Designing a minibinder against an ArsR family regulator

How do you hold on to a greasy patch that is ringed by positive charge? That is the problem posed by this ArsR family transcriptional regulator from Falsibacillus albus, a member of a family of DNA-binding repressors. The chosen site combines aromatic and aliphatic side chains with several lysines and arginines. A binder has to cover the greasy part while giving the charged rim something it can accept.

The binder is a 66-residue, three-helix minibinder. Everything below, structures and binding changes alike, is computed by a model; none of it has been measured in a lab.

Target sequence: MDKIFKALADKTRRQLLDRLYQQNGQTLNELCGHLEMSRQAVTKHLYLLEEAGLIIVEWKGRTKVHYLNAEPIAQIYDRWLSKYDQHRVAVLQELKSSLEGEKDE

Starting binder sequence: SPREAAEVLDRATSEAFAMAAKFMEEGDYGPRLDRAVNLIFLALLAERTGDPRLAERVLRELRKLQ

Backbone model:
């Protein structure tokens, strides 16, 4: 679980996951085409995402294709959000209001 | 400035995930971890709504957890 959160602590890795959510099954070249980063930097991020189990990699011939793995996301949901399932929006609004109410405004 | 707003939004989300990971690594699965995870969701809300004041509040709450 801590590897999942460590992987999610980086903005670029979150952006890569969002890209795979929007269009699953992408090559390194396709993912690089959406980022202003070197191929080496993107490759390192994809390795960390795979190590955390947030993506799954398949070889299609000689081409590596990356897929979003929802299993770790489901574990986060089950542990922290499932208890709020019927009132999820209200809980987030209540948390936001609590923080804003503590501000001098 | 729009640049400063974007920076604080990114930082709040990244730091909230990092704090939760730190507590898990230390074996602290109690109320401090639950608070850090709630702050992740508030940081994500701040990003979605473009609310840098909420993001700054998240950062202050994260510092209270250290």
């Amino acid at each position: 679980m801590d590897k999942i959160f460590k992987a999610l602590a980086d903005k670029t890795r979150r952006q890569l996951l969002d890209r795979l959510y929007q269009q699953n099954g992408q090559t390194l070249n396709e993912l690089c085409g959406h980022l202003e980063m070197s191929r080496q930097a993107v490759t390192k991020h994809l390795y960390l995402l795979e190590e955390a189990g947030l993506i799954i990699v398949e070889w299609k011939g000689r081409t590596k294709v990356h897929y979003l793995n929802a299993e770790p996301i489901a574990q986060i949901y089950d542990r922290w959000l499932s208890k709020y399932d019927q009132h999820r929006v209200a809980v987030l609004q209540e948390l936001k209001s609590s923080l804003e109410g503590e501000k001098d405004e | 400035s729009p640049r400063e707003a974007a920076e604080v939004l990114d930082r709040a989300t990244s730091e909230a995930f990092a704090m939760a990971a730190k507590f898990m690594e230390e074996g602290d699965y109690g109320p401090r971890l639950d608070r850090a995870v709630n702050l992740i969701f508030l940081a994500l809300l701040a990003e979605r709504t473009g609310d840098p004041r909420l993001a700054e509040r998240v950062l202050r709450e994260l510092r209270k957890l250290q």

On the target, Phe5, Leu8, Ala9, Trp80 and Leu81 supply the greasy surface, and Lys6, Lys11, Arg14 and Arg79 supply the positive charge. The binder's helix 1 lies across much of this, with Phe17 against Phe5, Leu8 and Ala9, and Asp10 in a salt bridge with Lys11. Helix 2 adds Leu33 and Val37 against Trp80. In each variant below, mutations are made on the template, meaning the best design so far.

1. Tell me whether the variant with leucine 45 to arginine and glutamic acid 47 to methionine gains or loses affinity for the target. Prediction: it gains affinity, and becomes the new template. Both positions are in the binder's helix 2. Leu45 has no steady target contact, and neither does Arg45. Glu47 only grazes the target's Arg14, and Met47 loses even that. The binder shifts in its modelled pose, but the contacts do not explain the gain, and the two mutations cannot be separated.

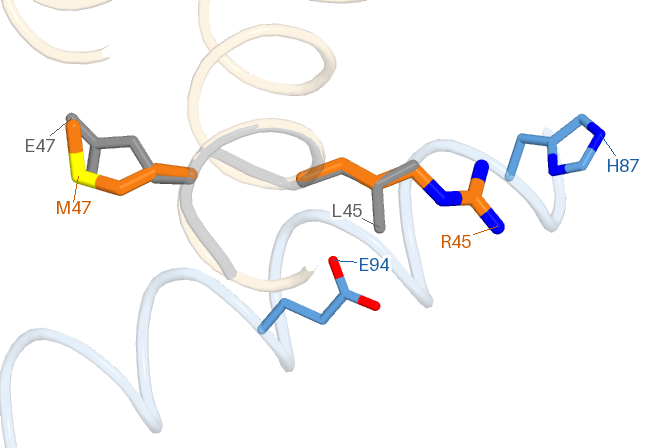
Leucine 45 to arginine and glutamic acid 47 to methionine, near the target's His87 and Glu94; the old side chains are gray, the new ones orange and the target's residues blue. Here and below, any dashes link polar atoms that lie close in one sampled model; the text follows the consensus of the predictions, so the two can differ.

2. Does threonine 13 to isoleucine leave binding unchanged? Prediction: yes, about unchanged, so the template stays. Residue 13 is in the binder's helix 1, where threonine rests against the target's Arg14. Isoleucine does the same, and the binder's Asp10 picks up a salt bridge with Arg14. Contact with the arginine's long side chain probably doesn't depend on threonine's hydroxyl.

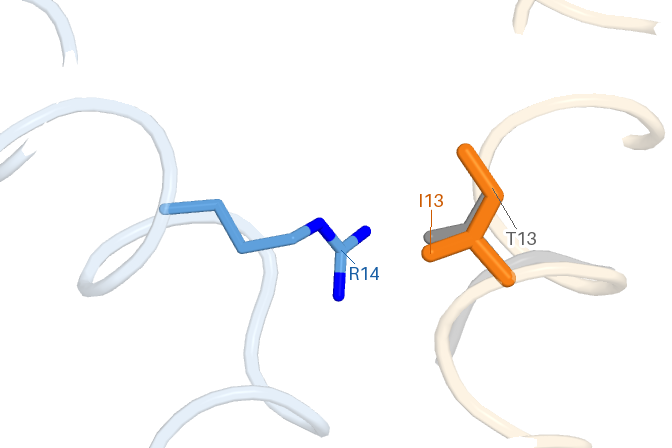
Threonine 13 to isoleucine, beside the target's Arg14.

3. Does combining threonine 13 to asparagine with arginine 45 to tyrosine render the binder less effective at binding the target? Prediction: yes, less effective; the template stays. Asn13 keeps only a faint touch on the target's Arg14. In helix 2, Tyr45 gains contact with the target's Leu92 and a hydrogen bond to Gln93, and neighboring binder residues reach Leu95 and Leu99 as the pose shifts. New contacts evidently don't guarantee better predicted binding, and which mutation does the harm is unresolved.

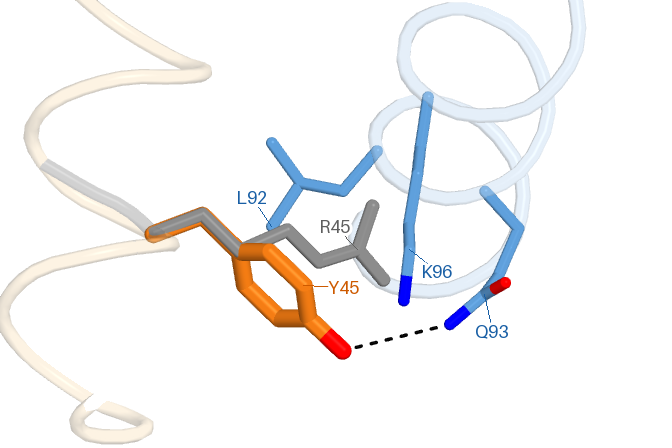
Arginine 45 to tyrosine, with the target's Leu92, Gln93 and Lys96.

4. Tell me whether the variant with serine 14 to glutamic acid and alanine 21 to valine gains or loses affinity for the target. Prediction: neither; affinity is about the same, and the template stays. Both residues are in helix 1. Ser14 hydrogen-bonds to Arg14 and to the backbone of Ala9 on the target, while Glu14 makes no steady contact. Val21 still sits against the target's Phe5 and Lys6, as Ala21 does. The pose shifts, trading some helix 1 contacts for others, including Leu44 against Arg14. Those exchanges may roughly cancel.

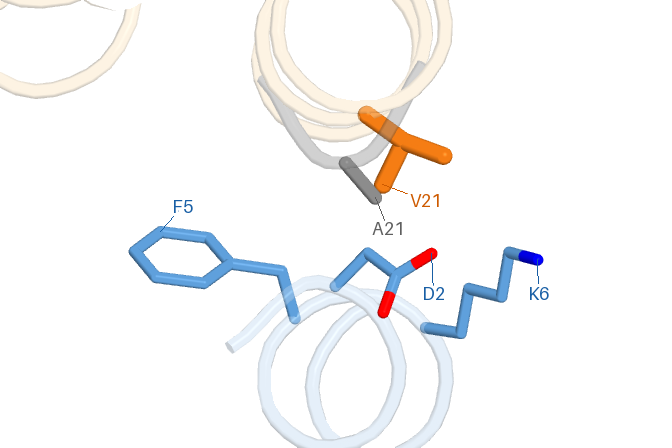
Alanine 21 to valine, with the target's Asp2, Phe5 and Lys6.

5. Does aspartic acid 10 to alanine leave binding unchanged? Prediction: no, binding goes down, and by a large margin; the template stays. In helix 1, Asp10 lies against the target's Lys11 and forms a salt bridge with it. Alanine has no charge to offer, and the model no longer finds a docked arrangement it trusts. Losing the negative charge opposite a lysine is the likely reason.

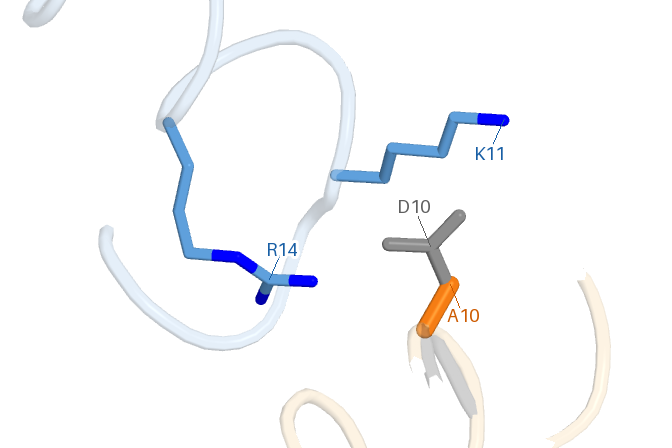
Aspartic acid 10 to alanine, with the target's Lys11 and Arg14.

6. Does combining alanine 21 to aspartic acid with arginine 48 to glutamic acid render the binder less effective at binding the target? Prediction: yes, far less effective; the template stays. Ala21, in helix 1, nestles against the target's Phe5 and Lys6. Arg48, in helix 2, forms a salt bridge with the target's Glu94, where Glu48 would set acid against acid. Either change could hurt, and this variant can't say which does. No reliable docked pose remains to inspect.

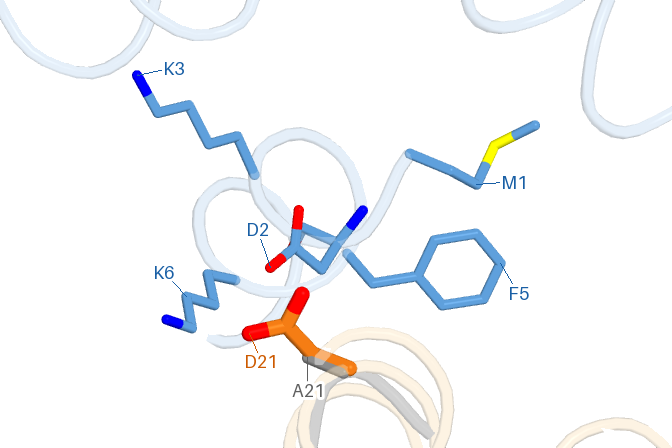
Alanine 21 to aspartic acid, with the target's Met1, Asp2, Lys3, Phe5 and Lys6.

7. Tell me whether the variant with phenylalanine 17 to glutamic acid and glutamic acid 25 to leucine gains or loses affinity for the target. Prediction: it loses a great deal of affinity, and the template stays. Both positions are in helix 1. Phe17 covers the target's Phe5, Leu8 and Ala9, and Glu25 pairs with Lys6. The variant puts a charge where the surface is greasy and removes one where it is charged, a plausible mismatch on both counts. The model can't place the binder with confidence, and the two effects stay entangled.

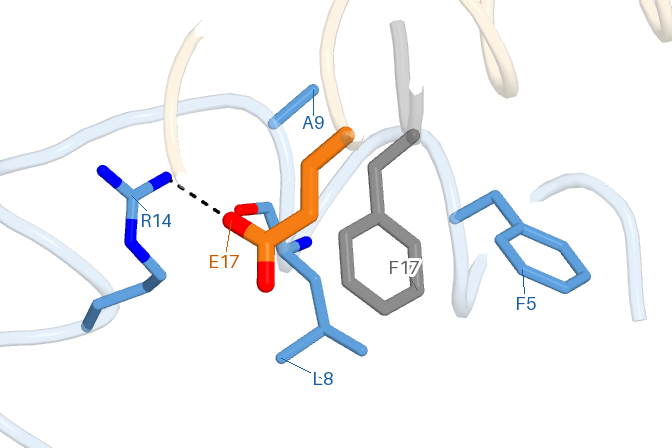
Phenylalanine 17 to glutamic acid, with the target's Phe5, Leu8, Ala9 and Arg14.

8. Does serine 14 to lysine leave binding unchanged? Prediction: no, binding goes far down, and the template stays. Ser14 is the small helix 1 residue that hydrogen-bonds to the target's Arg14 and the backbone of Ala9. Lysine is longer and positively charged, and it arrives close to a target arginine. Repulsion between like charges probably contributes, though the docked pose is too uncertain to show it.

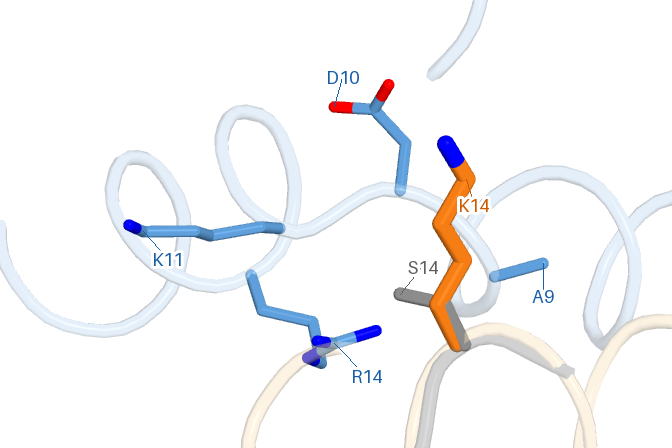
Serine 14 to lysine, with the target's Ala9, Asp10, Lys11 and Arg14.

9. Does phenylalanine 17 to methionine render the binder less effective at binding the target? Prediction: yes, far less effective; the template stays. This mutation stands alone and keeps the helix 1 side chain greasy, yet the model loses its confident placement against Phe5, Leu8 and Ala9 of the target. Methionine lacks phenylalanine's aromatic ring, which may be what this spot needs.

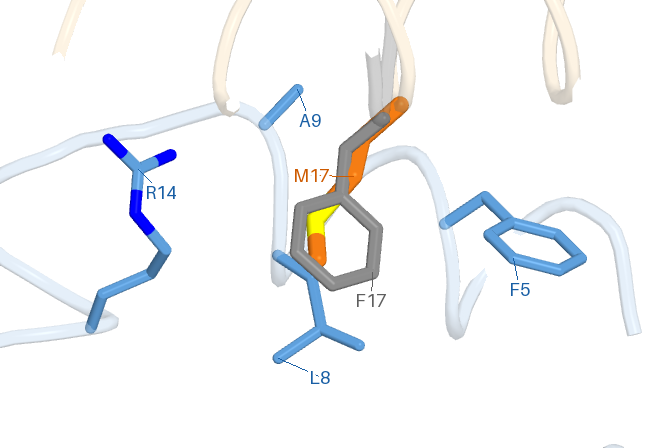
Phenylalanine 17 to methionine, with the target's Phe5, Leu8, Ala9 and Arg14.

10. Tell me whether the glutamic acid 25 to asparagine variant gains or loses affinity for the target. Prediction: neither; affinity is about the same, and the template stays. Glu25, in helix 1, forms a salt bridge with the target's Lys6. Asn25 carries no charge and makes only faint contact with Asp2 and Lys6. The pose shifts, and the binder's Leu42 now meets the target's Leu95. This salt bridge seems to add little by itself.

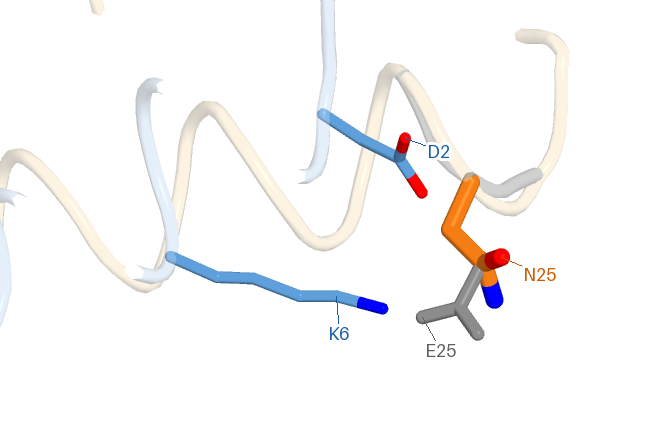
Glutamic acid 25 to asparagine, with the target's Asp2 and Lys6.

11. Does alanine 21 to glutamic acid leave binding unchanged? Prediction: no, binding goes far down, and the template stays. Here position 21 changes alone. Glutamic acid might be expected to pair with the target's Lys6, but the model can't settle on a pose. A charged side chain next to Phe5 is probably too costly for the nearby lysine to repay.

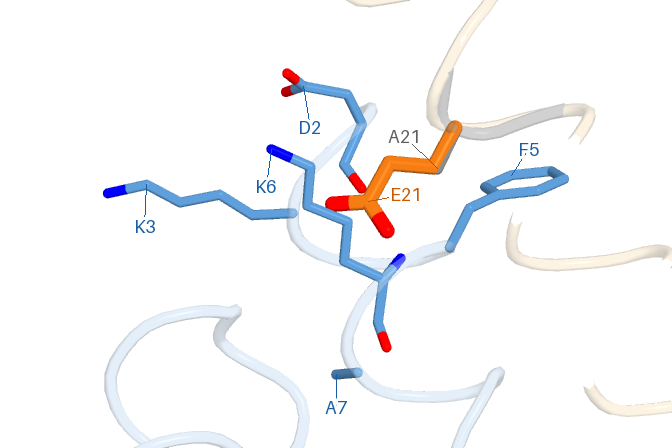
Alanine 21 to glutamic acid, with the target's Asp2, Lys3, Phe5, Lys6 and Ala7.

12. Does combining alanine 20 to asparagine with tyrosine 29 to methionine render the binder less effective at binding the target? Prediction: yes, far less effective; the template stays. Ala20, in helix 1, touches the target's Phe5, and Tyr29, in the loop after that helix, lies against Arg79. The variant sets a polar group beside a greasy ring and takes an aromatic one away from an arginine. Either could matter, but they are tested only together, and no dependable pose survives.

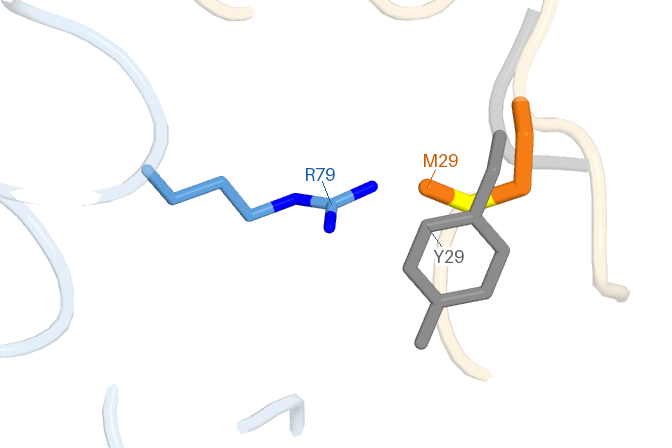
Tyrosine 29 to methionine, with the target's Arg79.

13. Tell me whether the asparagine 38 to glutamine variant gains or loses affinity for the target. Prediction: it gains affinity, and becomes the new template. Asn38, in helix 2, hydrogen-bonds to the target's Arg88, while Gln38 only brushes against that arginine. The side chain is one carbon longer with the same polar group. On contacts alone this looks like a loss, so the predicted gain goes unexplained.

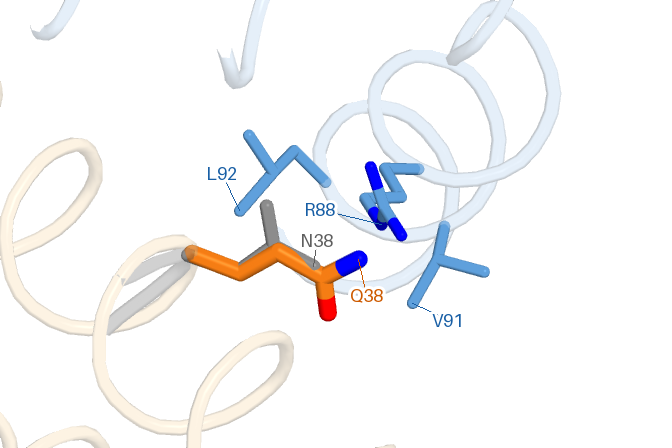
Asparagine 38 to glutamine, with the target's Arg88, Val91 and Leu92.

14. Does combining methionine 24 to lysine with glutamic acid 25 to glutamine leave binding unchanged? Prediction: no, binding goes far down, and the template stays. Met24, near the end of helix 1, touches Met1, Asp2, Phe5 and Trp80 on the target. Lysine brings a positive charge to this largely greasy pocket, a likely problem. Gln25 also gives up the charge that pairs with Lys6, so the blame can't be fully assigned, and the modelled pose is unreliable.

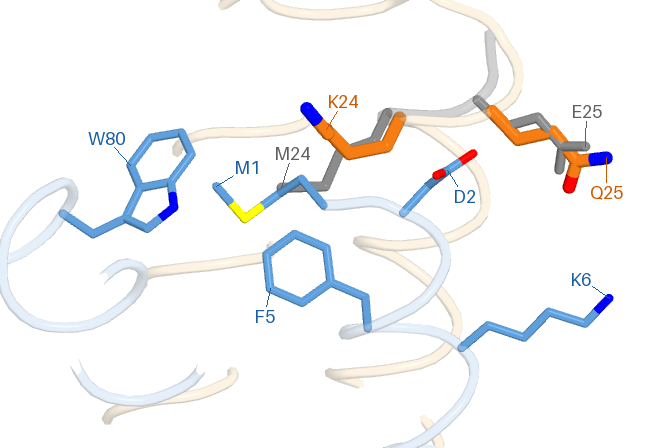
Methionine 24 to lysine and glutamic acid 25 to glutamine, with the target's Met1, Asp2, Phe5, Lys6 and Trp80.

15. Does threonine 13 to isoleucine, now made on the template carrying Gln38, render the binder less effective at binding the target? Prediction: no; about equally effective, and the template stays. Isoleucine again rests against the target's Arg14 as threonine does. With that contact preserved, a flat result is unsurprising.

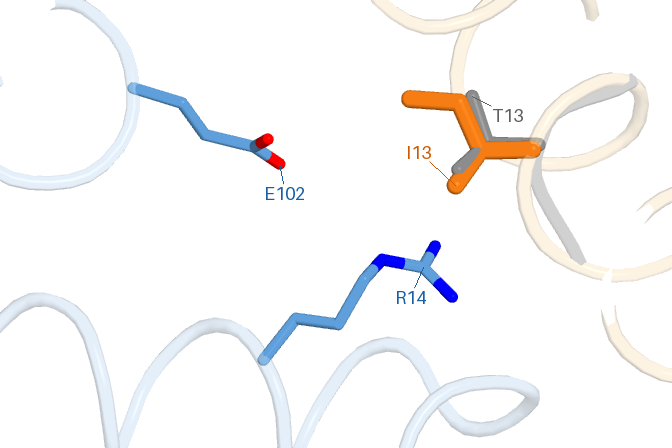
Threonine 13 to isoleucine on the later template, with the target's Arg14 and Glu102.

16. Tell me whether the variant with leucine 9 to methionine and methionine 24 to alanine gains or loses affinity for the target. Prediction: it gains affinity, and becomes the new template. Both are in helix 1. Residue 9 has no steady target contact before or after. Ala24 keeps touching Met1, Asp2 and Phe5 but gives up Trp80, while the binder's Tyr29 gains contact with Met1 as the pose shifts. The smaller side chain may allow a better fit, but the mutations came together and the credit is shared.

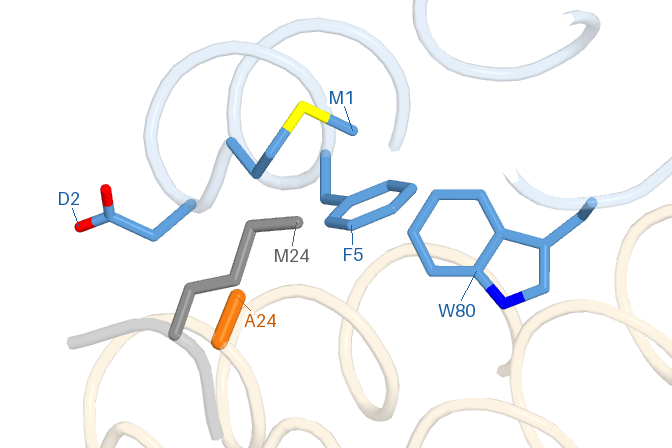
Methionine 24 to alanine, with the target's Met1, Asp2, Phe5 and Trp80.

17. Does phenylalanine 17 to methionine, now on the template with Met9 and Ala24, leave binding unchanged? Prediction: no, binding again goes far down, and the template stays. This time the contacts are visible. Met17 still meets the target's Leu8 and Ala9 but loses Phe5, and the binder's Phe41 loses Ile76. Asp10 gains a salt bridge with Arg14, which doesn't make up for it. Once more, the missing aromatic ring is the likely cause.

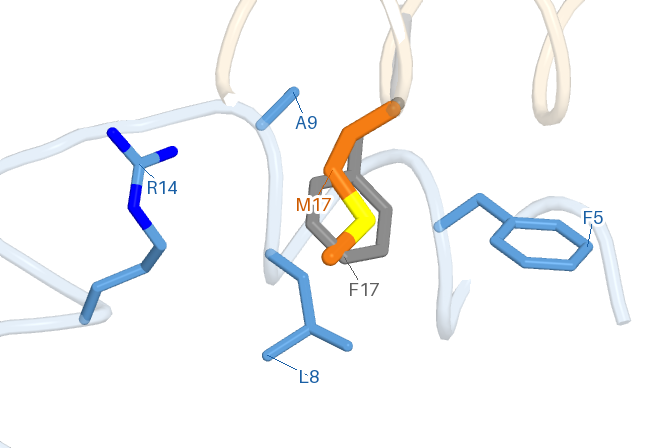
Phenylalanine 17 to methionine on the later template, with the target's Phe5, Leu8, Ala9 and Arg14.

18. Does combining aspartic acid 10 to proline with leucine 33 to tyrosine render the binder less effective at binding the target? Prediction: yes, far less effective; the template stays. Asp10 holds the target's Lys11 from helix 1, and Leu33 covers Trp80 from helix 2. Proline, like alanine before it, cannot supply the negative charge, which probably accounts for part of the loss. What Tyr33 contributes is unknown, as the model offers no trustworthy pose.

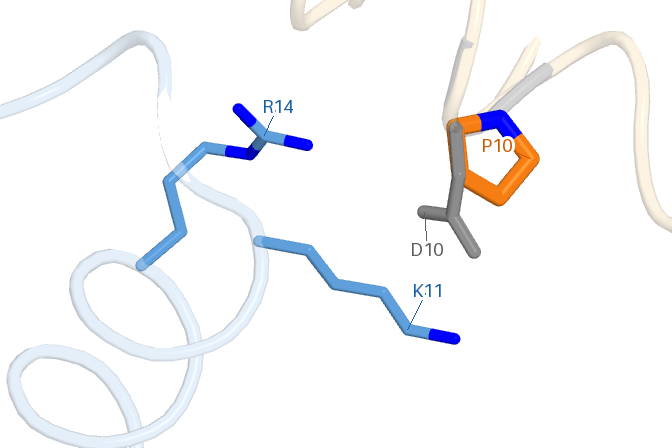
Aspartic acid 10 to proline, with the target's Lys11 and Arg14.

The best design overall is variant 16. It differs from the start by Met9, Ala24, Gln38, Arg45 and Met47, and is predicted to bind far better.

Final binder sequence: SPREAAEVMDRATSEAFAMAAKFAEEGDYGPRLDRAVQLIFLALRAMRTGDPRLAERVLRELRKLQ

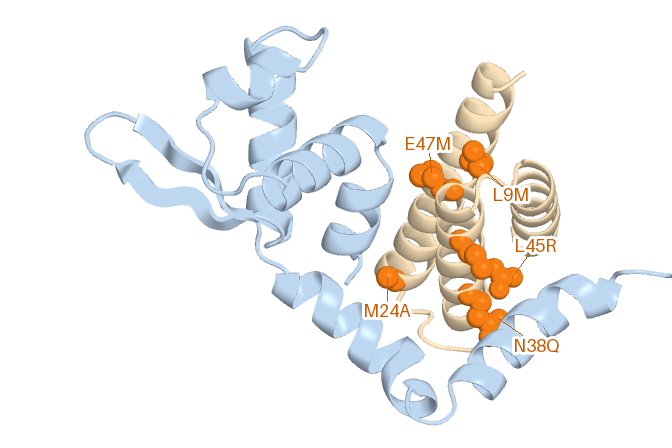
The whole final complex, with the target in pale blue, the binder in pale orange and the side chains that differ from the start as orange spheres.

What does this target want from a binder? The predictions favor a helix that presents a negative charge at one end and a snug, greasy face along its middle. Position 10 should stay aspartic acid, facing the target's Lys11; alanine alone is predicted to be very costly. Position 17 should stay phenylalanine, against Phe5, Leu8 and Ala9, since even methionine fails on two templates.

Position 21 favors a small, uncharged side chain beside Phe5 and Lys6. Glutamic acid fails there alone, while valine is tolerated alongside Glu14. Position 14 suits small, polar serine, and lysine is best avoided so close to Arg14. At position 24, alanine appears in a winning pair and lysine in a losing one, which hints at small and uncharged.

Other positions are more forgiving. Threonine and isoleucine serve equally at 13, and asparagine can replace glutamic acid at 25. Keeping Ala20, Tyr29 and Leu33 is prudent, though none was tested alone. The predicted gains from Gln38, and from Arg45 with Met47, are worth keeping, but the contacts don't explain them and they make poor general rules.